# A nanobody against the lysozyme inhibitor LprI-like N-terminal domain-containing protein of Paraburkholderia

Target sequence: MAQELDKKFSEIEREVAIGDKDRRANGEPEATPYLKKAQANWKRYRDNQCYARTYEVGPASLRFVEFWDCMARVTRNRLNELTTANED

Starting nanobody, numbered sequentially along the chain: QVQLQESGGGSVQAGGSLKLSCAASGRTISTYAIGWFRQAPGQDREFVATITDAGFTLYADSVKGRFTISRDNAKNTGYLQMNSLKPEDTAVYYCAAFRVTITSGGIIEFYWGQGTQVTVSS

All structures and binding outcomes described here come from computation, not measurement.

## CDR3 and the surface around target W68

The first mutant changes T to H at position 31, F to Y at position 56 and V to D at position 100. Predicted affinity decreases sharply, and the starting design remains the parent. There, binder T31 touches target D6, binder F56 meets target D47, Y51 and F67, and binder V100 rests on target W68, M71, A72 and T75. The mutant cannot be placed reliably. Burying a charge at position 100 is a plausible cause, but the edits are not separated.

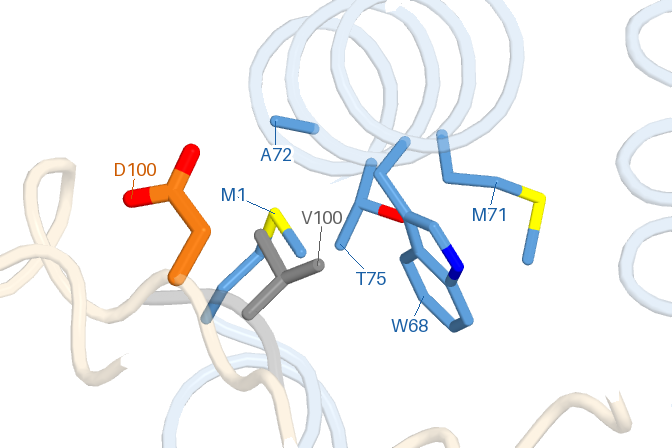
V to D at position 100, with the old side chain gray, the new one orange, and target M1, W68, M71, A72 and T75 blue. Throughout, dashed lines are the polar contacts of just the one model drawn; the description keeps to bonds found in a majority of the models.

Changing V to I at position 100 is predicted to strengthen binding, and this mutant becomes the parent. The larger side chain keeps target W68, M71 and A72, perhaps filling that nonpolar patch better, though it leaves T75. The backbone of target M1 gains hydrogen bonds with binder I100, T31 and D53.

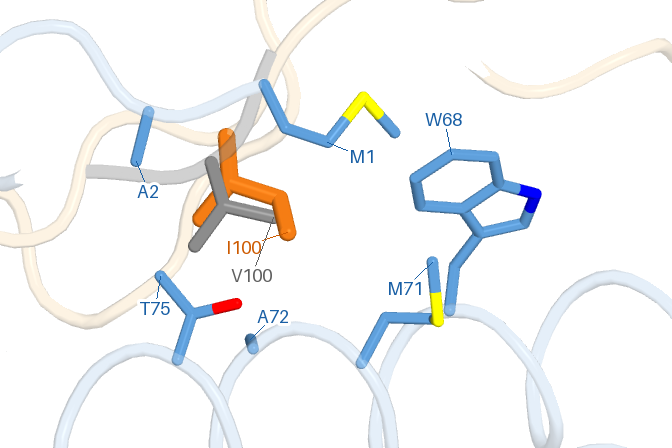
V to I at position 100, beside target M1, W68, M71 and A72.

## CDR2 at target D47 and Y51, and the neighboring CDR3 contacts

With F to Y at position 56, Y to V at position 59 and T to S at position 103, predicted binding is far weaker. In the parent, binder F56 lies against target D47 and Y51, binder T103 hydrogen-bonds to target E4, and binder Y59 makes no lasting contact. No dependable complex emerges to show which edit matters.

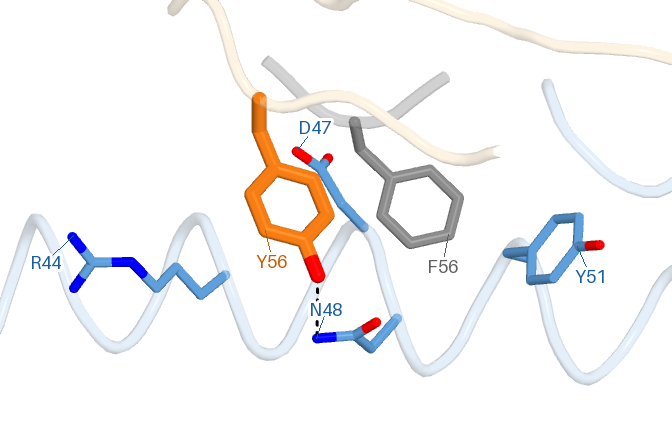
F to Y at position 56, beside target D47 and Y51.

An edit of F to W at position 56 is predicted to be strongly deleterious. The binding mode becomes uncertain, suggesting that the space beside target D47 and Y51 accepts a phenyl ring but not the bulkier indole.

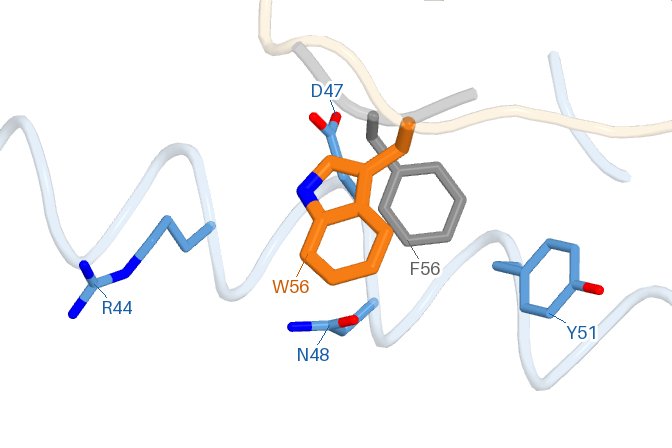
F to W at position 56, near target D47, N48 and Y51.

Combining F to L at position 56, R to E at position 99 and I to L at position 102 is predicted to be neutral, so the parent stays. Binder L56 keeps target D47 and Y51 and adds F67, binder E99 hydrogen-bonds to target Q3, and binder L102 reproduces the isoleucine's contacts. Small gains and losses may cancel.

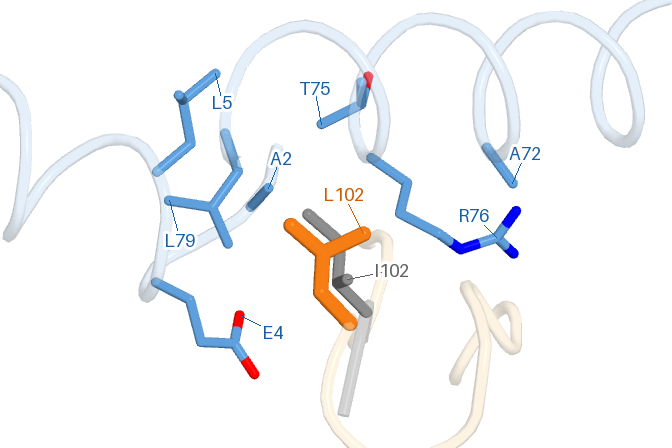
I to L at position 102, among target E4, T75, R76 and L79.

The mutant with T to Y at position 52 comes out far behind in the prediction. The parent's threonine sits against target D47 and hydrogen-bonds to it, whereas the mutant finds no convincing placement. Tyrosine also has a hydroxyl, but carries it on a ring that is probably too large for this site.

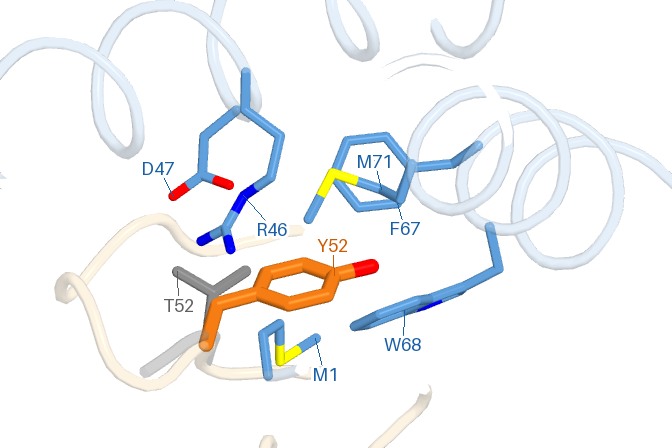
T to Y at position 52, overlaid on the parent's pose near target D47, F67 and W68.

Changing F to I at position 98 leaves predicted affinity about the same, and the edit is not kept. This CDR3 residue holds on to target W68 but gives up F64. Some contacts with target M1 also disappear, possibly offset by a new salt bridge from binder R99 to target E4.

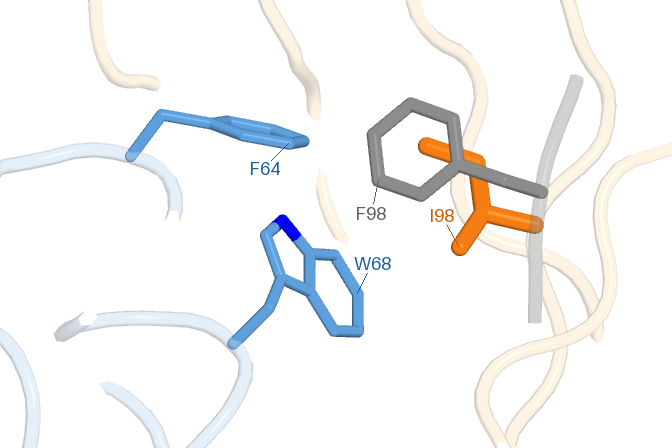
F to I at position 98, beside target F64 and W68.

On its own, F to L at position 56 is predicted to weaken binding. Leucine still reaches target D47 and Y51 and adds F67, so its own contacts do not explain the decline. Elsewhere, binder A33 loses target M1, and binder F110 loses target F64.

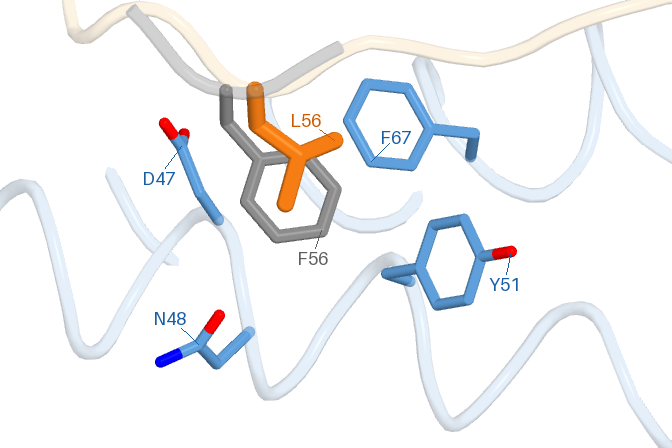
F to L at position 56, with target D47, Y51 and F67.

When F to L at position 56 is joined by F to L at position 98, predicted affinity decreases greatly. Both leucines keep their predecessors' partners, while target M1 loses contact with binder A33 and R99. The drop exceeds that of the position 56 edit alone, suggesting that leucine at 98 adds a cost in this setting.

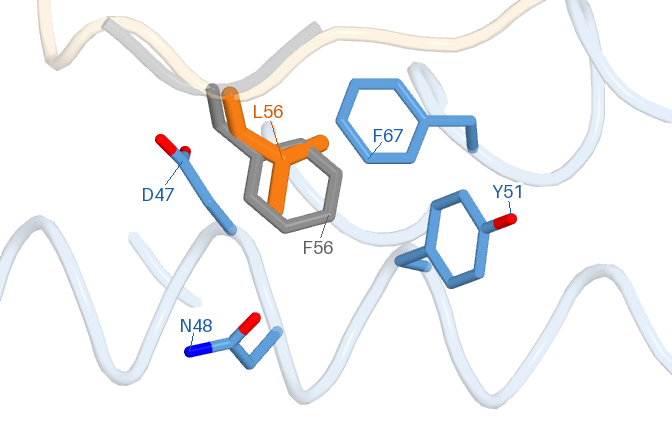
F to L at position 56 in the double mutant, near target D47, Y51 and F67.

## Target K43, R46 and the N-terminus

Pairing D to E at position 53 with I to Y at position 102 makes predicted binding much weaker. In the parent, binder D53 forms salt bridges with target K43 and R46, and binder I102 nestles among target A2, E4, T75, R76 and L79. The mutant has no trustworthy pose; either the longer acid or the bulky ring could spoil the fit.

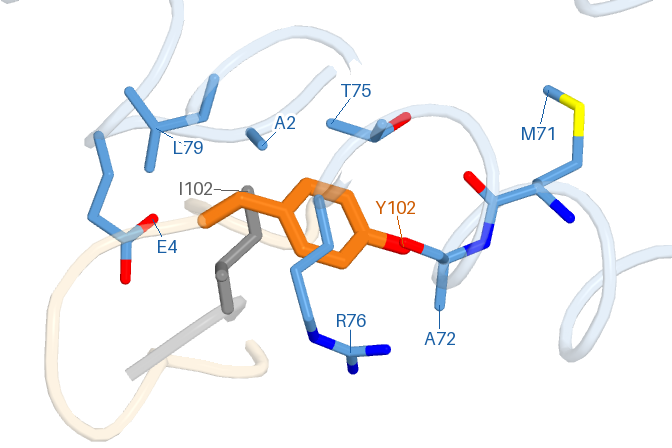
I to Y at position 102, overlaid on the parent's pose near target T75, R76 and L79.

Together, T to A at position 50, D to F at position 53 and L to P at position 58 are predicted to be highly deleterious. No clear complex results. Phenylalanine cannot form salt bridges with target K43 and R46, and proline may distort the strand where binder L58 meets target Y51 and F67. Binder T50 only grazes target W68 in the parent.

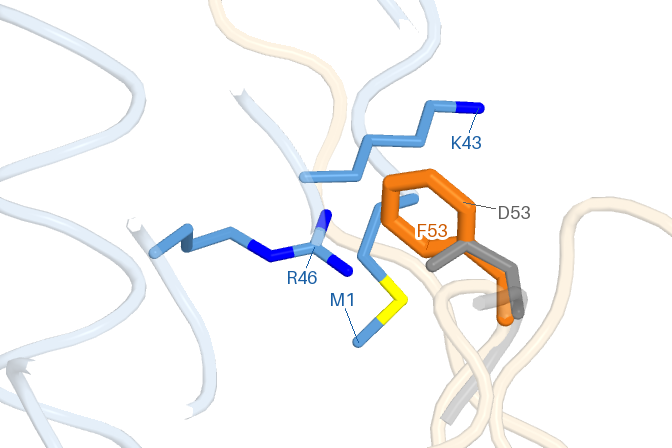
D to F at position 53, overlaid on the parent's pose near target M1, K43 and R46.

With F to I at position 98 and R to E at position 99, predicted affinity increases, and both edits enter the parent. Binder I98 keeps target W68, while binder E99 stays against target M1 and hydrogen-bonds to Q3, which the arginine merely touches. Since the position 98 edit alone is neutral, glutamate appears to supply the gain, at least alongside isoleucine.

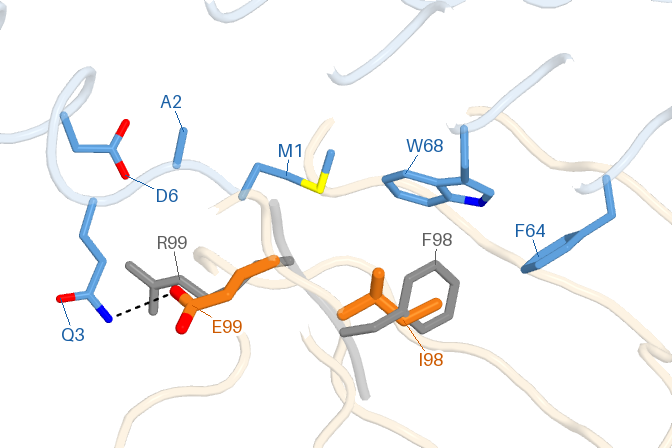
F to I at position 98 and R to E at position 99, with target M1, Q3, F64 and W68.

A mutant carrying Y to S at position 32, T to S at position 52 and E to D at position 99 comes out behind in the prediction. Binder S52 retains the hydrogen bond to target D47 but loses the packing against D47 and F67, and the shorter binder D99 no longer bonds to target Q3. Either loss could contribute. Position 32 makes only glancing contact before and after.

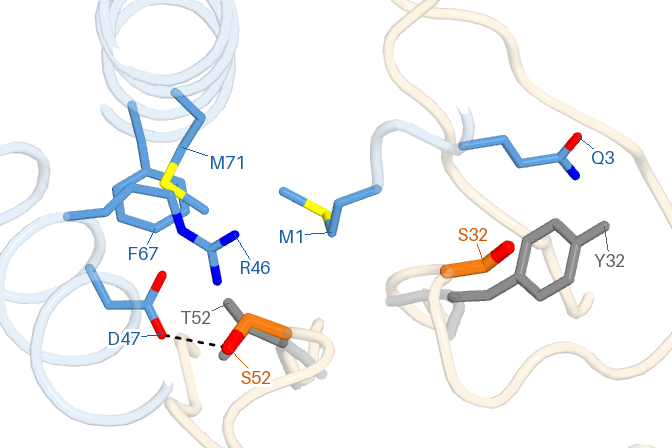
T to S at position 52 and Y to S at position 32, near target M1, Q3, D47 and F67.

Changing A to I at position 54 is predicted to be neutral and is not carried forward. Isoleucine leans on target K43, R44 and D47, a surface that alanine hardly reaches. Added hydrocarbon may earn little among such charged residues.

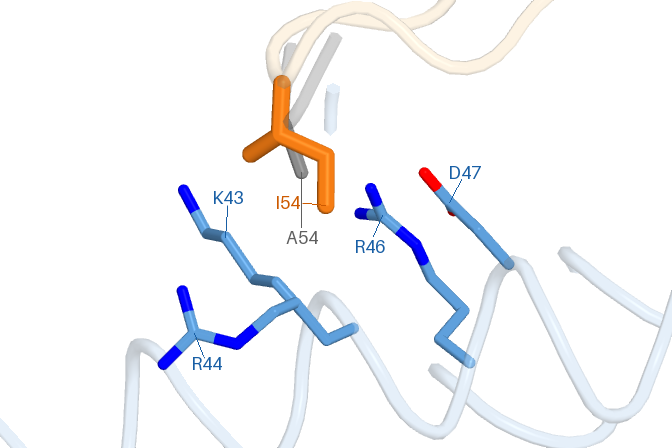
A to I at position 54, beside target K43, R44 and D47.

Predicted binding is far weaker after D to Y at position 53 and I to R at position 98. These edits remove the acid that pairs with target K43 and R46 and put a charge where isoleucine meets target W68. Both are plausible costs, but without a reliable pose neither can be singled out.

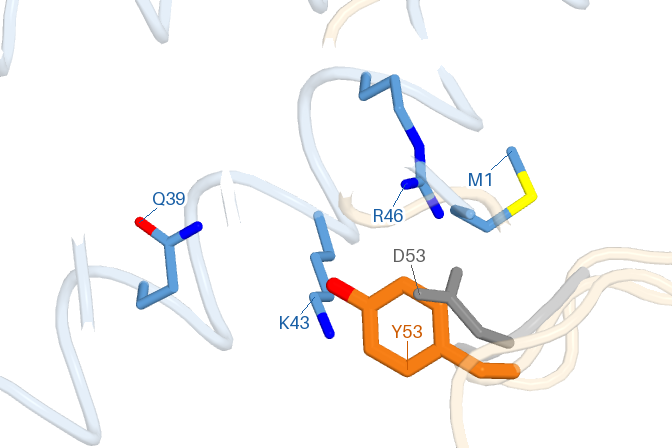
D to Y at position 53, overlaid on the parent's pose near target K43 and R46.

## From target R76 across to the CDR2 contacts

The combination of L to F at position 58, I to L at position 102 and G to D at position 106 is predicted to be beneficial and becomes the parent. Binder F58 keeps target Y51 and F67 and extends to R63 and F64. Binder L102 adds packing against target A2 and E4, and binder D106 forms a salt bridge with target R76. These gains seem to outweigh hydrogen bonds lost by binder T103 and G105, though no single edit can take the credit.

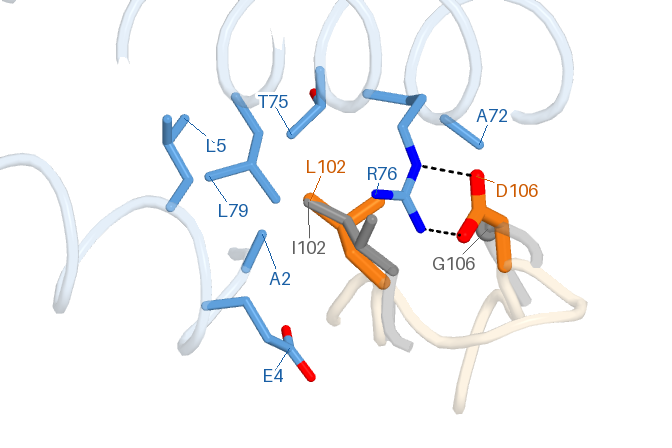
I to L at position 102 and G to D at position 106, with target E4, T75, R76 and L79.

Changing L to E at position 102 is predicted to weaken binding greatly. Glutamate gains a salt bridge with target R76 but loses the packing against A2, E4, T75 and L79 and the backbone hydrogen bond to E4. An ion pair apparently cannot replace a snug nonpolar fit here.

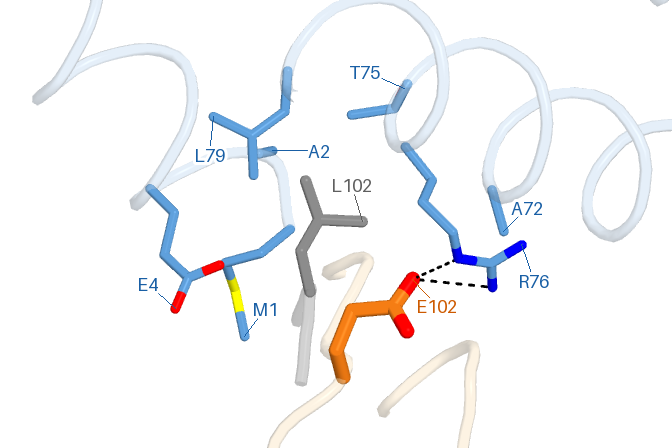
L to E at position 102, among target E4, T75, R76 and L79.

With T to N at position 50, D to S at position 53 and I to V at position 108, predicted affinity decreases. Binder N50 gains a hydrogen bond to target W68, which binder V108 still touches. However, binder S53 gives up the salt bridges with target K43 and R46, a likely cost, and binder I100 loses its backbone bond to target M1.

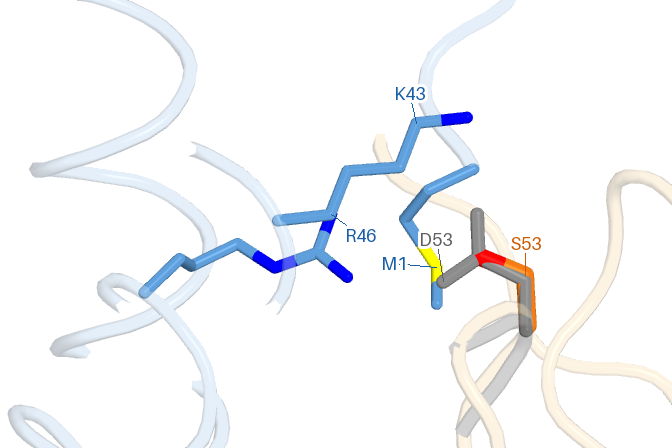
D to S at position 53, beside target M1, K43 and R46.

## The interface as a whole

The best design carries F58, I98, E99, I100, L102 and D106, and its predicted binding is far stronger than that of the starting nanobody.

Its sequence: QVQLQESGGGSVQAGGSLKLSCAASGRTISTYAIGWFRQAPGQDREFVATITDAGFTFYADSVKGRFTISRDNAKNTGYLQMNSLKPEDTAVYYCAAIEITLTSGDIIEFYWGQGTQVTVSS

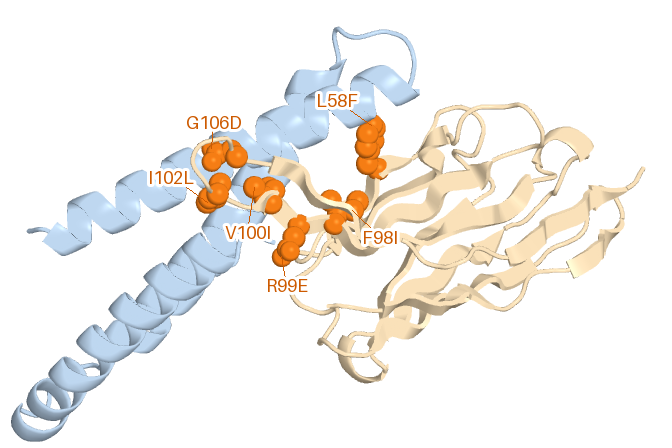
The final complex, with the target pale blue, the binder pale orange and the side chains that differ from the start as orange spheres.

The predictions favor a nonpolar core with polar partners at its edges. In CDR3, that means isoleucine at position 100 against target W68, M71 and A72, and leucine or isoleucine at 102 against target T75, R76 and L79. In CDR2, they favor phenylalanine at 56 over leucine or tryptophan, and a compact threonine at 52 to bond with target D47. Phenylalanine at 58 joins binder F37 and F47 around target F64.

At the edges, the favored binder acids are D53 for target K43 and R46, E99 near the target's N-terminus, and D106 for target R76, although these positions, like 58, are only edited in combination. The predictions argue against larger rings at 52 and 56, a charge at 102 and probably at 100, and giving up the aspartate at 53.